Interviewer: The target is the TerB family tellurite resistance protein from Oceanospirillales, possibly one domain of it, and the binder is a 92-residue minibinder.
Target sequence: MLQKLFQWFEQEAEEPEKDTRVELAAAVLMVEVIMADHEVSADEEQVLKERISESLKLPDDEVEAMMAEARKEQEQTLDLYQYTTVINEQFSPTEKYLLLVDLWLLAYANGNVHRYEDALVRKVSDLLYMSHSDFIQAKHEARDQSAAD
Starting binder, the first parent sequence: SSMAERMLFFFLRHPRHIEKFKEIMEELIEEAENLEELQELMDFINENEEVYEEVLAAGAAISPEAKVVLEQVKDALEDLEEALEERKKELQ
Every structure and binding effect here is a computer prediction; nothing was measured. Is the p.Met7Tyr + p.Arg13Lys variant predicted to strengthen or weaken binding?

Designer: p.Met7Tyr + p.Arg13Lys is predicted to weaken it. Both positions are in the binder's helix 1. In the parent sequence, Met7 lies against the target's Leu5 and Phe9, and Arg13 forms a salt bridge with the target's Glu17. The variant has no reliable predicted pose, so its new contacts are unknown. Lysine keeps the positive charge, so bulky tyrosine may be the poorer fit, but the pair can't be separated.

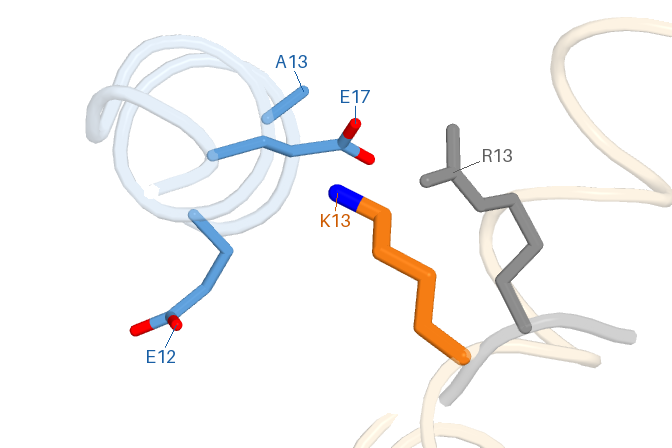
p.Arg13Lys in the binder (old side chain gray, new one orange) near the target's Glu12, Ala13 and Glu17 (blue). The close-ups each come from a single predicted structure, whose polar contacts are dashed; some don't hold up in repeat predictions, and the text doesn't count them.

Interviewer: Would p.Leu28Tyr + p.Leu41Val + p.Pro64Trp be a gain or a loss for predicted binding?

Designer: p.Leu28Tyr + p.Leu41Val + p.Pro64Trp is seemingly a gain, so it becomes the parent sequence. In helix 2, Leu28 touched only the target's Met1; Tyr28 reaches Met1 and Leu2 and hydrogen-bonds to the backbone of Gln3, Lys4 and Leu5. In helix 3, Val41 keeps only a faint touch on Met1 and Leu2. In helix 4, Pro64 had no lasting contact, while Trp64 lies against Leu98, Val101, Leu105, Glu141 and Gln145. The modelled pose also shifts, and the binder's Arg16 gains a salt bridge with the target's Glu95. The added aromatic surface probably helps, though no single mutation can take the credit.

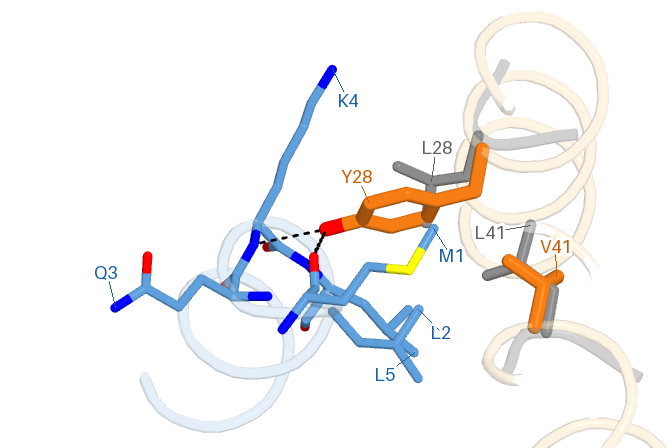
p.Leu28Tyr and p.Leu41Val beside the target's Met1, Leu2, Gln3, Lys4 and Leu5.

Interviewer: Claim: the p.Glu65Ala variant is predicted to bind better than the parent sequence. Agree or disagree?

Designer: Disagree; p.Glu65Ala is predicted to bind worse. Glu65, in helix 4, pairs with the target's Arg51 and rests on Leu98, although it also sits near the like-charged Glu54. The variant's pose is too uncertain to read. Alanine is short and uncharged, so it presumably gives up the pairing with Arg51.

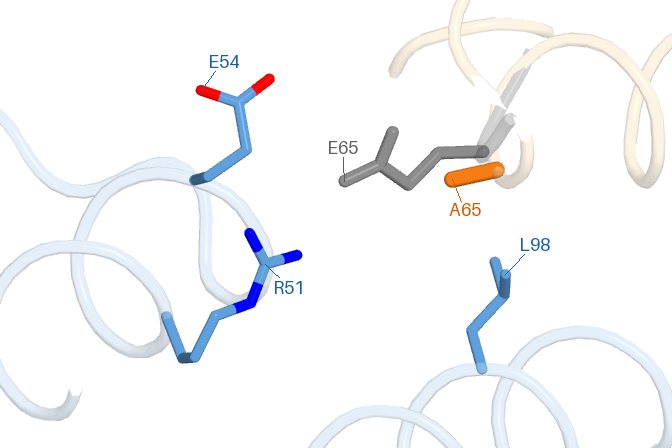
p.Glu65Ala near the target's Arg51, Glu54 and Leu98.

Interviewer: Is p.His17Tyr + p.Gln72Glu predicted to strengthen or weaken binding?

Designer: p.His17Tyr + p.Gln72Glu is predicted to strengthen it, and both mutations carry forward. In helix 2, His17 packed against the target's Trp8 and Glu12. Tyr17 keeps both contacts and adds hydrogen bonds to Glu12 and to the backbone of the target's Glu17. In helix 4, residue 72 hydrogen-bonds to Thr94 before and after. The visible difference is therefore at Tyr17, whose ring and hydroxyl may suit a site that is both aromatic and polar, but the two mutations weren't tested apart.

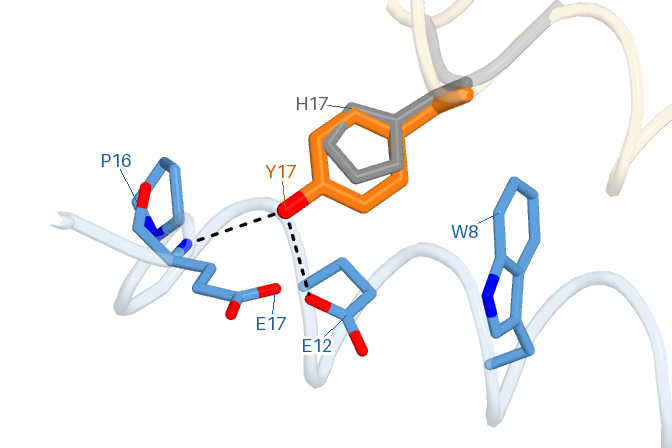
p.His17Tyr beside the target's Trp8, Glu12, Pro16 and Glu17.

Interviewer: Is the p.Val68Ile variant a gain or a loss for predicted binding?

Designer: p.Val68Ile is seemingly a gain, this time from a single mutation, and it joins the parent sequence. In helix 4, Val68 and Ile68 both pack against the target's Tyr97 and Leu98. Isoleucine is slightly larger and just as greasy, so it may fill that spot more fully. The binder's Trp64 also regains contact with Leu105.

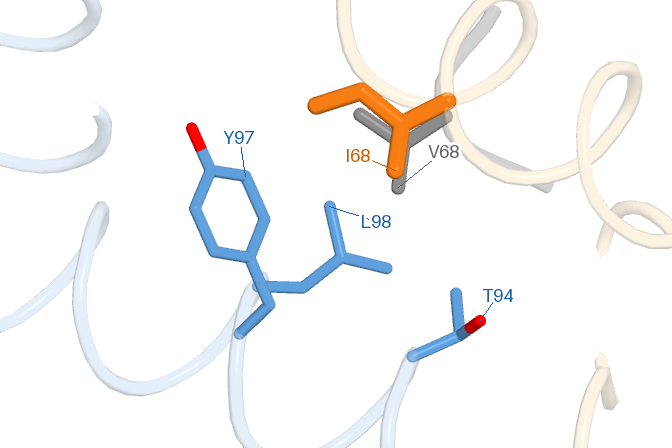
p.Val68Ile near the target's Thr94, Tyr97 and Leu98.

Interviewer: Claim: p.Phe10Ile + p.Tyr17Arg + p.Glu40Leu + p.Glu65Asp is predicted to beat the parent sequence. Agree or disagree?

Designer: Disagree; p.Phe10Ile + p.Tyr17Arg + p.Glu40Leu + p.Glu65Asp is predicted to bind far worse. Phe10, in helix 1, covers the target's Phe9, Glu12, Ala13 and Pro16. Tyr17 packs on Trp8 and bonds to Glu12, Glu40 in helix 3 touches Met1, and Glu65 pairs with Arg51. No dependable pose is predicted for the variant. Two aromatic rings disappear at once, which may be costly, but the blame can't be divided.

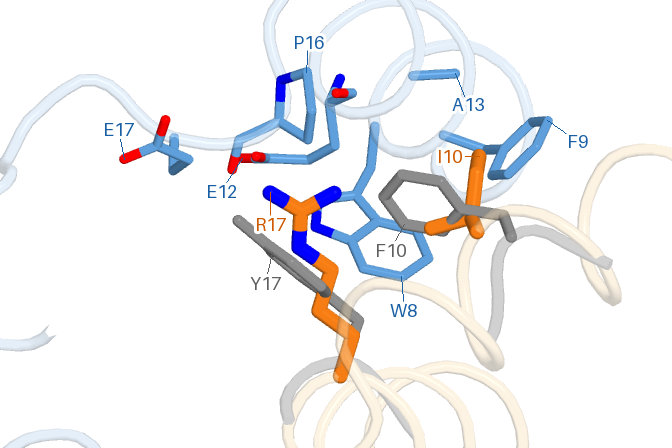
p.Phe10Ile and p.Tyr17Arg near the target's Trp8, Phe9, Glu12, Ala13, Pro16 and Glu17.

Interviewer: And p.Phe10Met + p.Phe11His + p.Phe21Ala: predicted to strengthen or weaken binding?

Designer: p.Phe10Met + p.Phe11His + p.Phe21Ala is predicted to weaken it greatly. Phe10 has the contacts just described. Phe11, also in helix 1, only grazes Trp8, while Phe21 in helix 2 sits against Leu5 and Trp8. Again the model settles on no trustworthy pose. The likely cost is lost aromatic and greasy surface, shared among the three in unknown proportion.

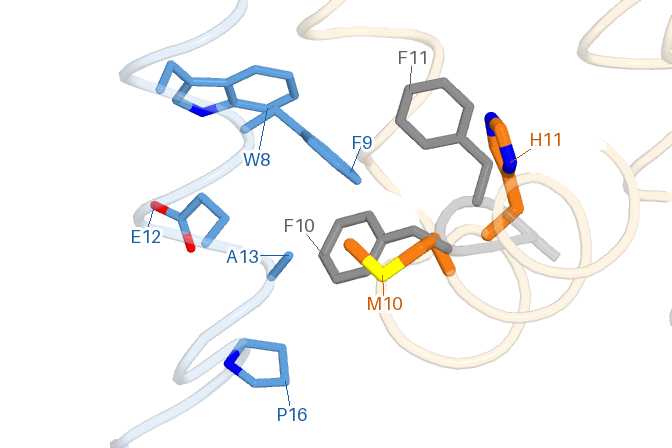
p.Phe10Met and p.Phe11His near the target's Trp8, Phe9, Glu12, Ala13 and Pro16.

Interviewer: Is p.Arg6Lys + p.Tyr28Leu + p.Glu37Asp + p.Ile68Arg a gain or a loss for predicted binding?

Designer: p.Arg6Lys + p.Tyr28Leu + p.Glu37Asp + p.Ile68Arg is seemingly a heavy loss. In helix 1, Lys6 still packs on the target's Phe9 but loses Arg6's salt bridge with Glu10. Leu28 keeps Met1 and Leu2 but not the backbone hydrogen bonds. Asp37, in helix 3, still touches Met1. Arg68 gains a salt bridge with Asp134 but gives up Leu98, and the binder's Glu65 loses Arg51. The new salt bridge apparently doesn't repay the lost contacts.

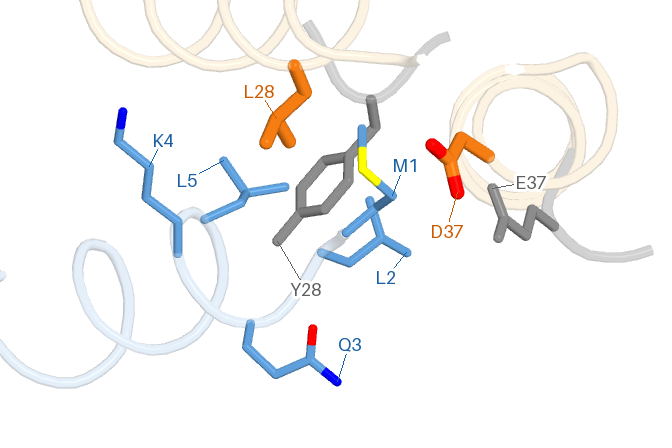
p.Tyr28Leu and p.Glu37Asp near the target's Met1, Leu2, Gln3, Lys4 and Leu5.

Interviewer: Claim: the p.Arg6Phe variant is predicted to bind better than the parent sequence. Agree?

Designer: Disagree; p.Arg6Phe is predicted to bind far worse, and here one mutation is responsible. Arg6 packs on the target's Phe9 and forms a salt bridge with Glu10. Phe6 only skims Phe9 and Ala13. Phenylalanine has no charge to offer Glu10, which probably explains much of the drop. Nearby, the binder's Phe21 also loses Trp8.

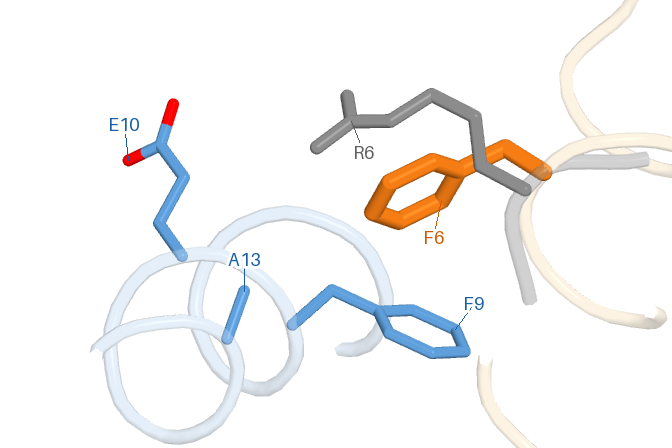
p.Arg6Phe near the target's Phe9, Glu10 and Ala13.

Interviewer: Is p.Met7Ala + p.Arg16His predicted to strengthen or weaken binding?

Designer: p.Met7Ala + p.Arg16His is predicted to weaken it greatly. Met7 touches Leu5 and Phe9; the much smaller Ala7 reaches only Phe6. At the start of helix 2, Arg16 packs on Phe91 and Glu95 and forms a salt bridge with Glu95, whereas His16 keeps just a hydrogen bond to Glu95. The pose shifts as well. Less greasy bulk and a weaker charge pairing are both plausible causes.

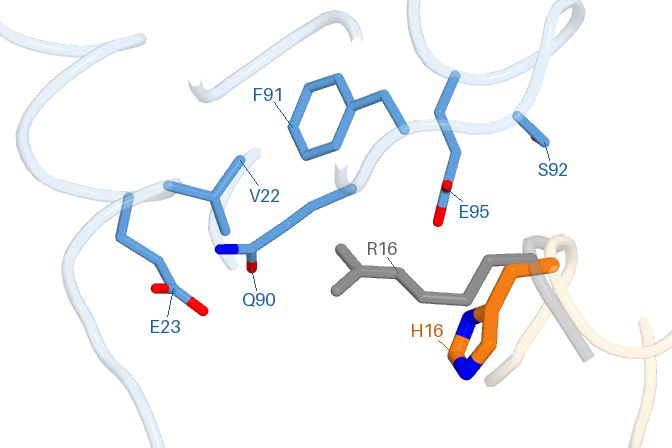
p.Arg16His near the target's Val22, Glu23, Gln90, Phe91, Ser92 and Glu95.

Interviewer: Would p.Tyr28His be a gain or a loss for predicted binding?

Designer: p.Tyr28His is seemingly neither; a wash, so the parent sequence keeps Tyr28. His28 still hydrogen-bonds to the backbone of Met1 and Leu5, and packs on Leu2 and Lys4. Tyrosine also bonds to the backbone of Gln3 and Lys4. Both side chains are aromatic and can hydrogen-bond, which may be why they come out level.

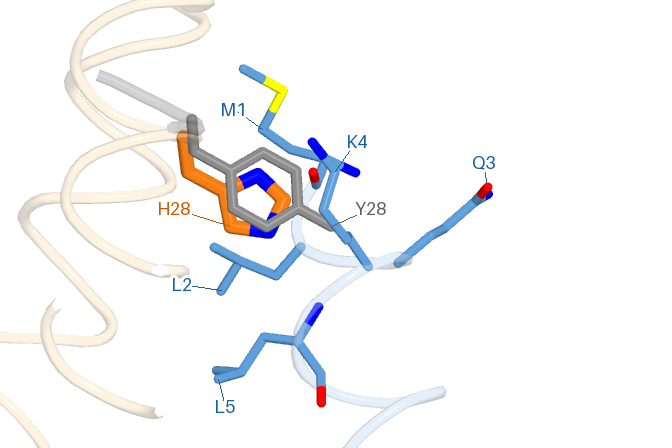
p.Tyr28His near the target's Met1, Leu2, Gln3, Lys4 and Leu5.

Interviewer: Claim: p.Lys20Tyr + p.Phe44Tyr is predicted to improve on the parent sequence. Agree or disagree?

Designer: Disagree; p.Lys20Tyr + p.Phe44Tyr is predicted to bind far worse. Lys20, in helix 2, lies along the target's Trp8. Phe44, in helix 3, packs among Leu2, Leu5 and Phe6. The variant's pose can't be trusted. A hydroxyl at position 44 may sit poorly among greasy neighbors, but the change at Lys20 could matter just as much.

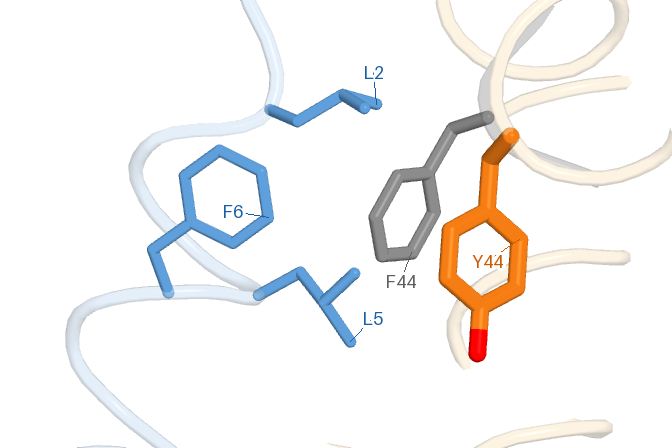
p.Phe44Tyr near the target's Leu2, Leu5 and Phe6.

Interviewer: What about p.Met7Ile + p.Lys20Ile + p.Glu27Asp + p.Glu37Leu: predicted to strengthen or weaken binding?

Designer: p.Met7Ile + p.Lys20Ile + p.Glu27Asp + p.Glu37Leu is predicted to weaken it greatly. Met7 holds Leu5 and Phe9, Lys20 covers Trp8, Glu27 in helix 2 pairs with the target's Lys4, and Glu37 touches Met1. No clear pose emerges for the variant. Aspartate keeps the charge of Glu27 but is shorter, so it may not reach Lys4; the other three changes are equally open to blame.

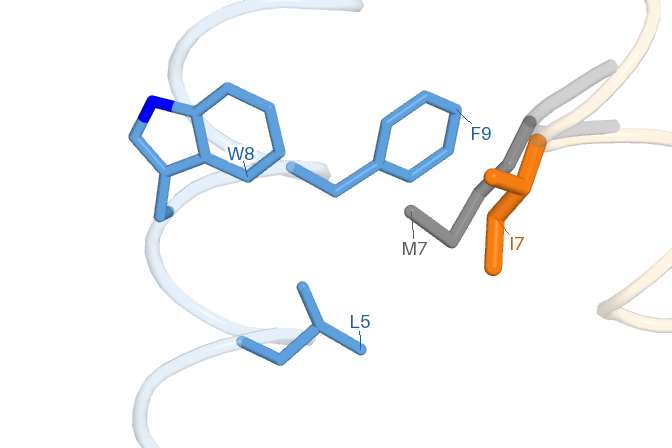
p.Met7Ile near the target's Leu5, Trp8 and Phe9.

Interviewer: Is p.His14Tyr + p.Asn48Val + p.Glu65Arg + p.Ala66Asp a gain or a loss for predicted binding?

Designer: p.His14Tyr + p.Asn48Val + p.Glu65Arg + p.Ala66Asp is seemingly a gain, and all four enter the parent sequence. Tyr14, in a loop, rests on the target's Pro16 as His14 did. Positions 48 and 66 have no lasting target contact before or after. Arg65 gives up the salt bridge with Arg51 but hydrogen-bonds to the backbone of Ser55 and packs on Ser55 and Leu98. That long, polar side chain may make up for the lost pairing, though the contacts don't show how the four share the gain.

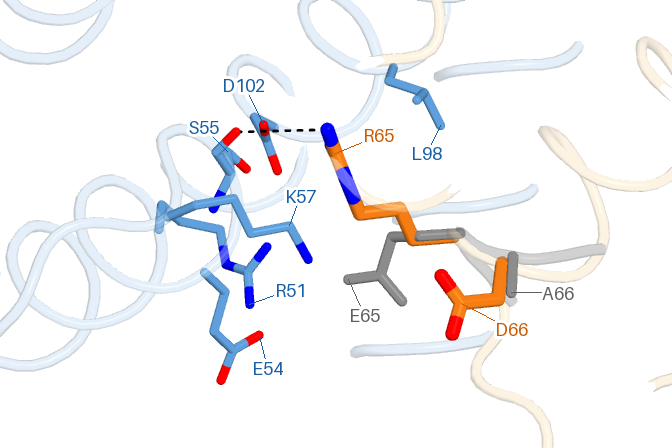
p.Glu65Arg and p.Ala66Asp near the target's Arg51, Glu54, Ser55, Lys57, Leu98 and Asp102.

Interviewer: Claim: p.Phe21Ile + p.Tyr28Arg + p.Trp64Ser + p.Val69Asn is predicted to bind better than the parent sequence. Agree?

Designer: Disagree; p.Phe21Ile + p.Tyr28Arg + p.Trp64Ser + p.Val69Asn is predicted to bind far worse. Phe21 packs on Leu5 and Trp8, Tyr28 bonds to the backbone of Gln3, Lys4 and Leu5, and Trp64 covers Leu98, Val101, Leu105 and Gln145. Val69, in helix 4, merely brushes Thr94 and Leu98. The variant's pose is unreliable. Losing three aromatic side chains together is a likely cause, without showing which matters most.

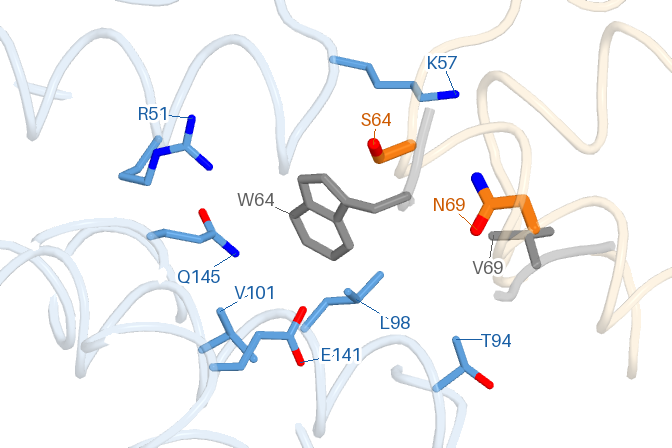
p.Trp64Ser and p.Val69Asn near the target's Arg51, Lys57, Thr94, Leu98, Val101, Glu141 and Gln145.

Interviewer: Is p.Arg16His + p.Phe21Leu predicted to strengthen or weaken binding?

Designer: p.Arg16His + p.Phe21Leu is predicted to weaken it greatly. His16 still packs on and hydrogen-bonds to the target's Glu95, but the salt bridge is gone. Leu21 keeps Leu5 and Trp8. Elsewhere, the binder's Glu27 loses its salt bridge with Lys4. Weaker charge pairing is the likelier reason, though leucine's missing ring may contribute.

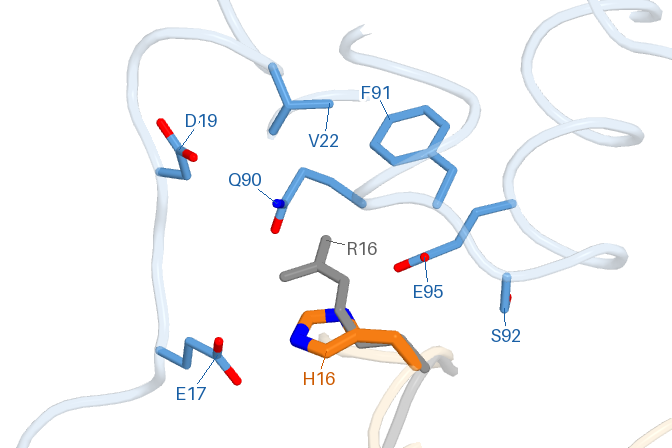
p.Arg16His near the target's Glu17, Asp19, Val22, Gln90, Phe91, Ser92 and Glu95.

Interviewer: Which design stands as the overall best?

Designer: The parent sequence that took in p.His14Tyr + p.Asn48Val + p.Glu65Arg + p.Ala66Asp. It is predicted to bind far better than the starting design, and its modelled interface is confident.
Best design: SSMAERMLFFFLRYPRYIEKFKEIMEEYIEEAENLEELQEVMDFINEVEEVYEEVLAAGAAISWRDKIVLEEVKDALEDLEEALEERKKELQ

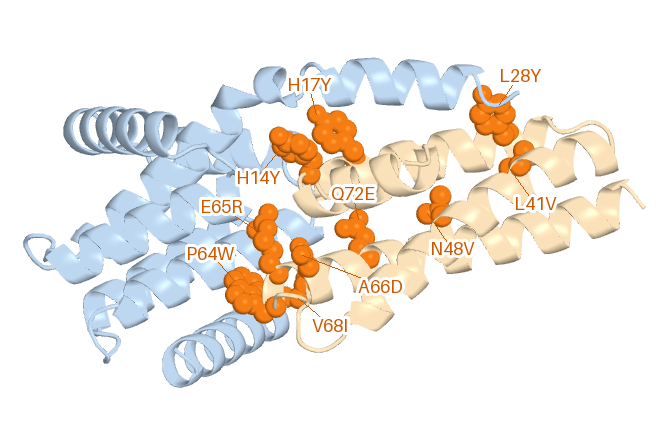
The whole final complex, with the target pale blue, the binder pale orange, and side chains that differ from the start shown as orange spheres.

Interviewer: So what does this target want from a binder?

Designer: The predictions favor greasy, mostly aromatic side chains against the target's first helix. Phe10, Phe21, Phe44 and Met7 cover Leu5, Phe6, Trp8 and Phe9, and every replacement tried there sits in a losing variant, though always alongside other mutations. Tyr17 adds polar contacts beside Trp8.

Charge matters around that patch. Position 6 wants arginine for Glu10; phenylalanine fails there on its own. Position 16 also seems to want arginine, for Glu95, since histidine appears only in losing pairs. Lys20 over Trp8 and Glu27 facing Lys4 look worth keeping, on less certain evidence.

Position 28 suits an aromatic side chain that can hydrogen-bond to the target's backbone near its start, and tyrosine and histidine come out level. On helix 4, tryptophan at 64 and isoleucine at 68 suit the greasy surface around Leu98; isoleucine's benefit over valine is isolated, tryptophan's is not. Position 65 favors a long, charged side chain: alanine alone loses, and arginine arrives within a winning group.

What to avoid, then, is shrinking the greasy contacts, removing the arginines that face acidic residues, or trading helix 4's greasy contacts for polar ones.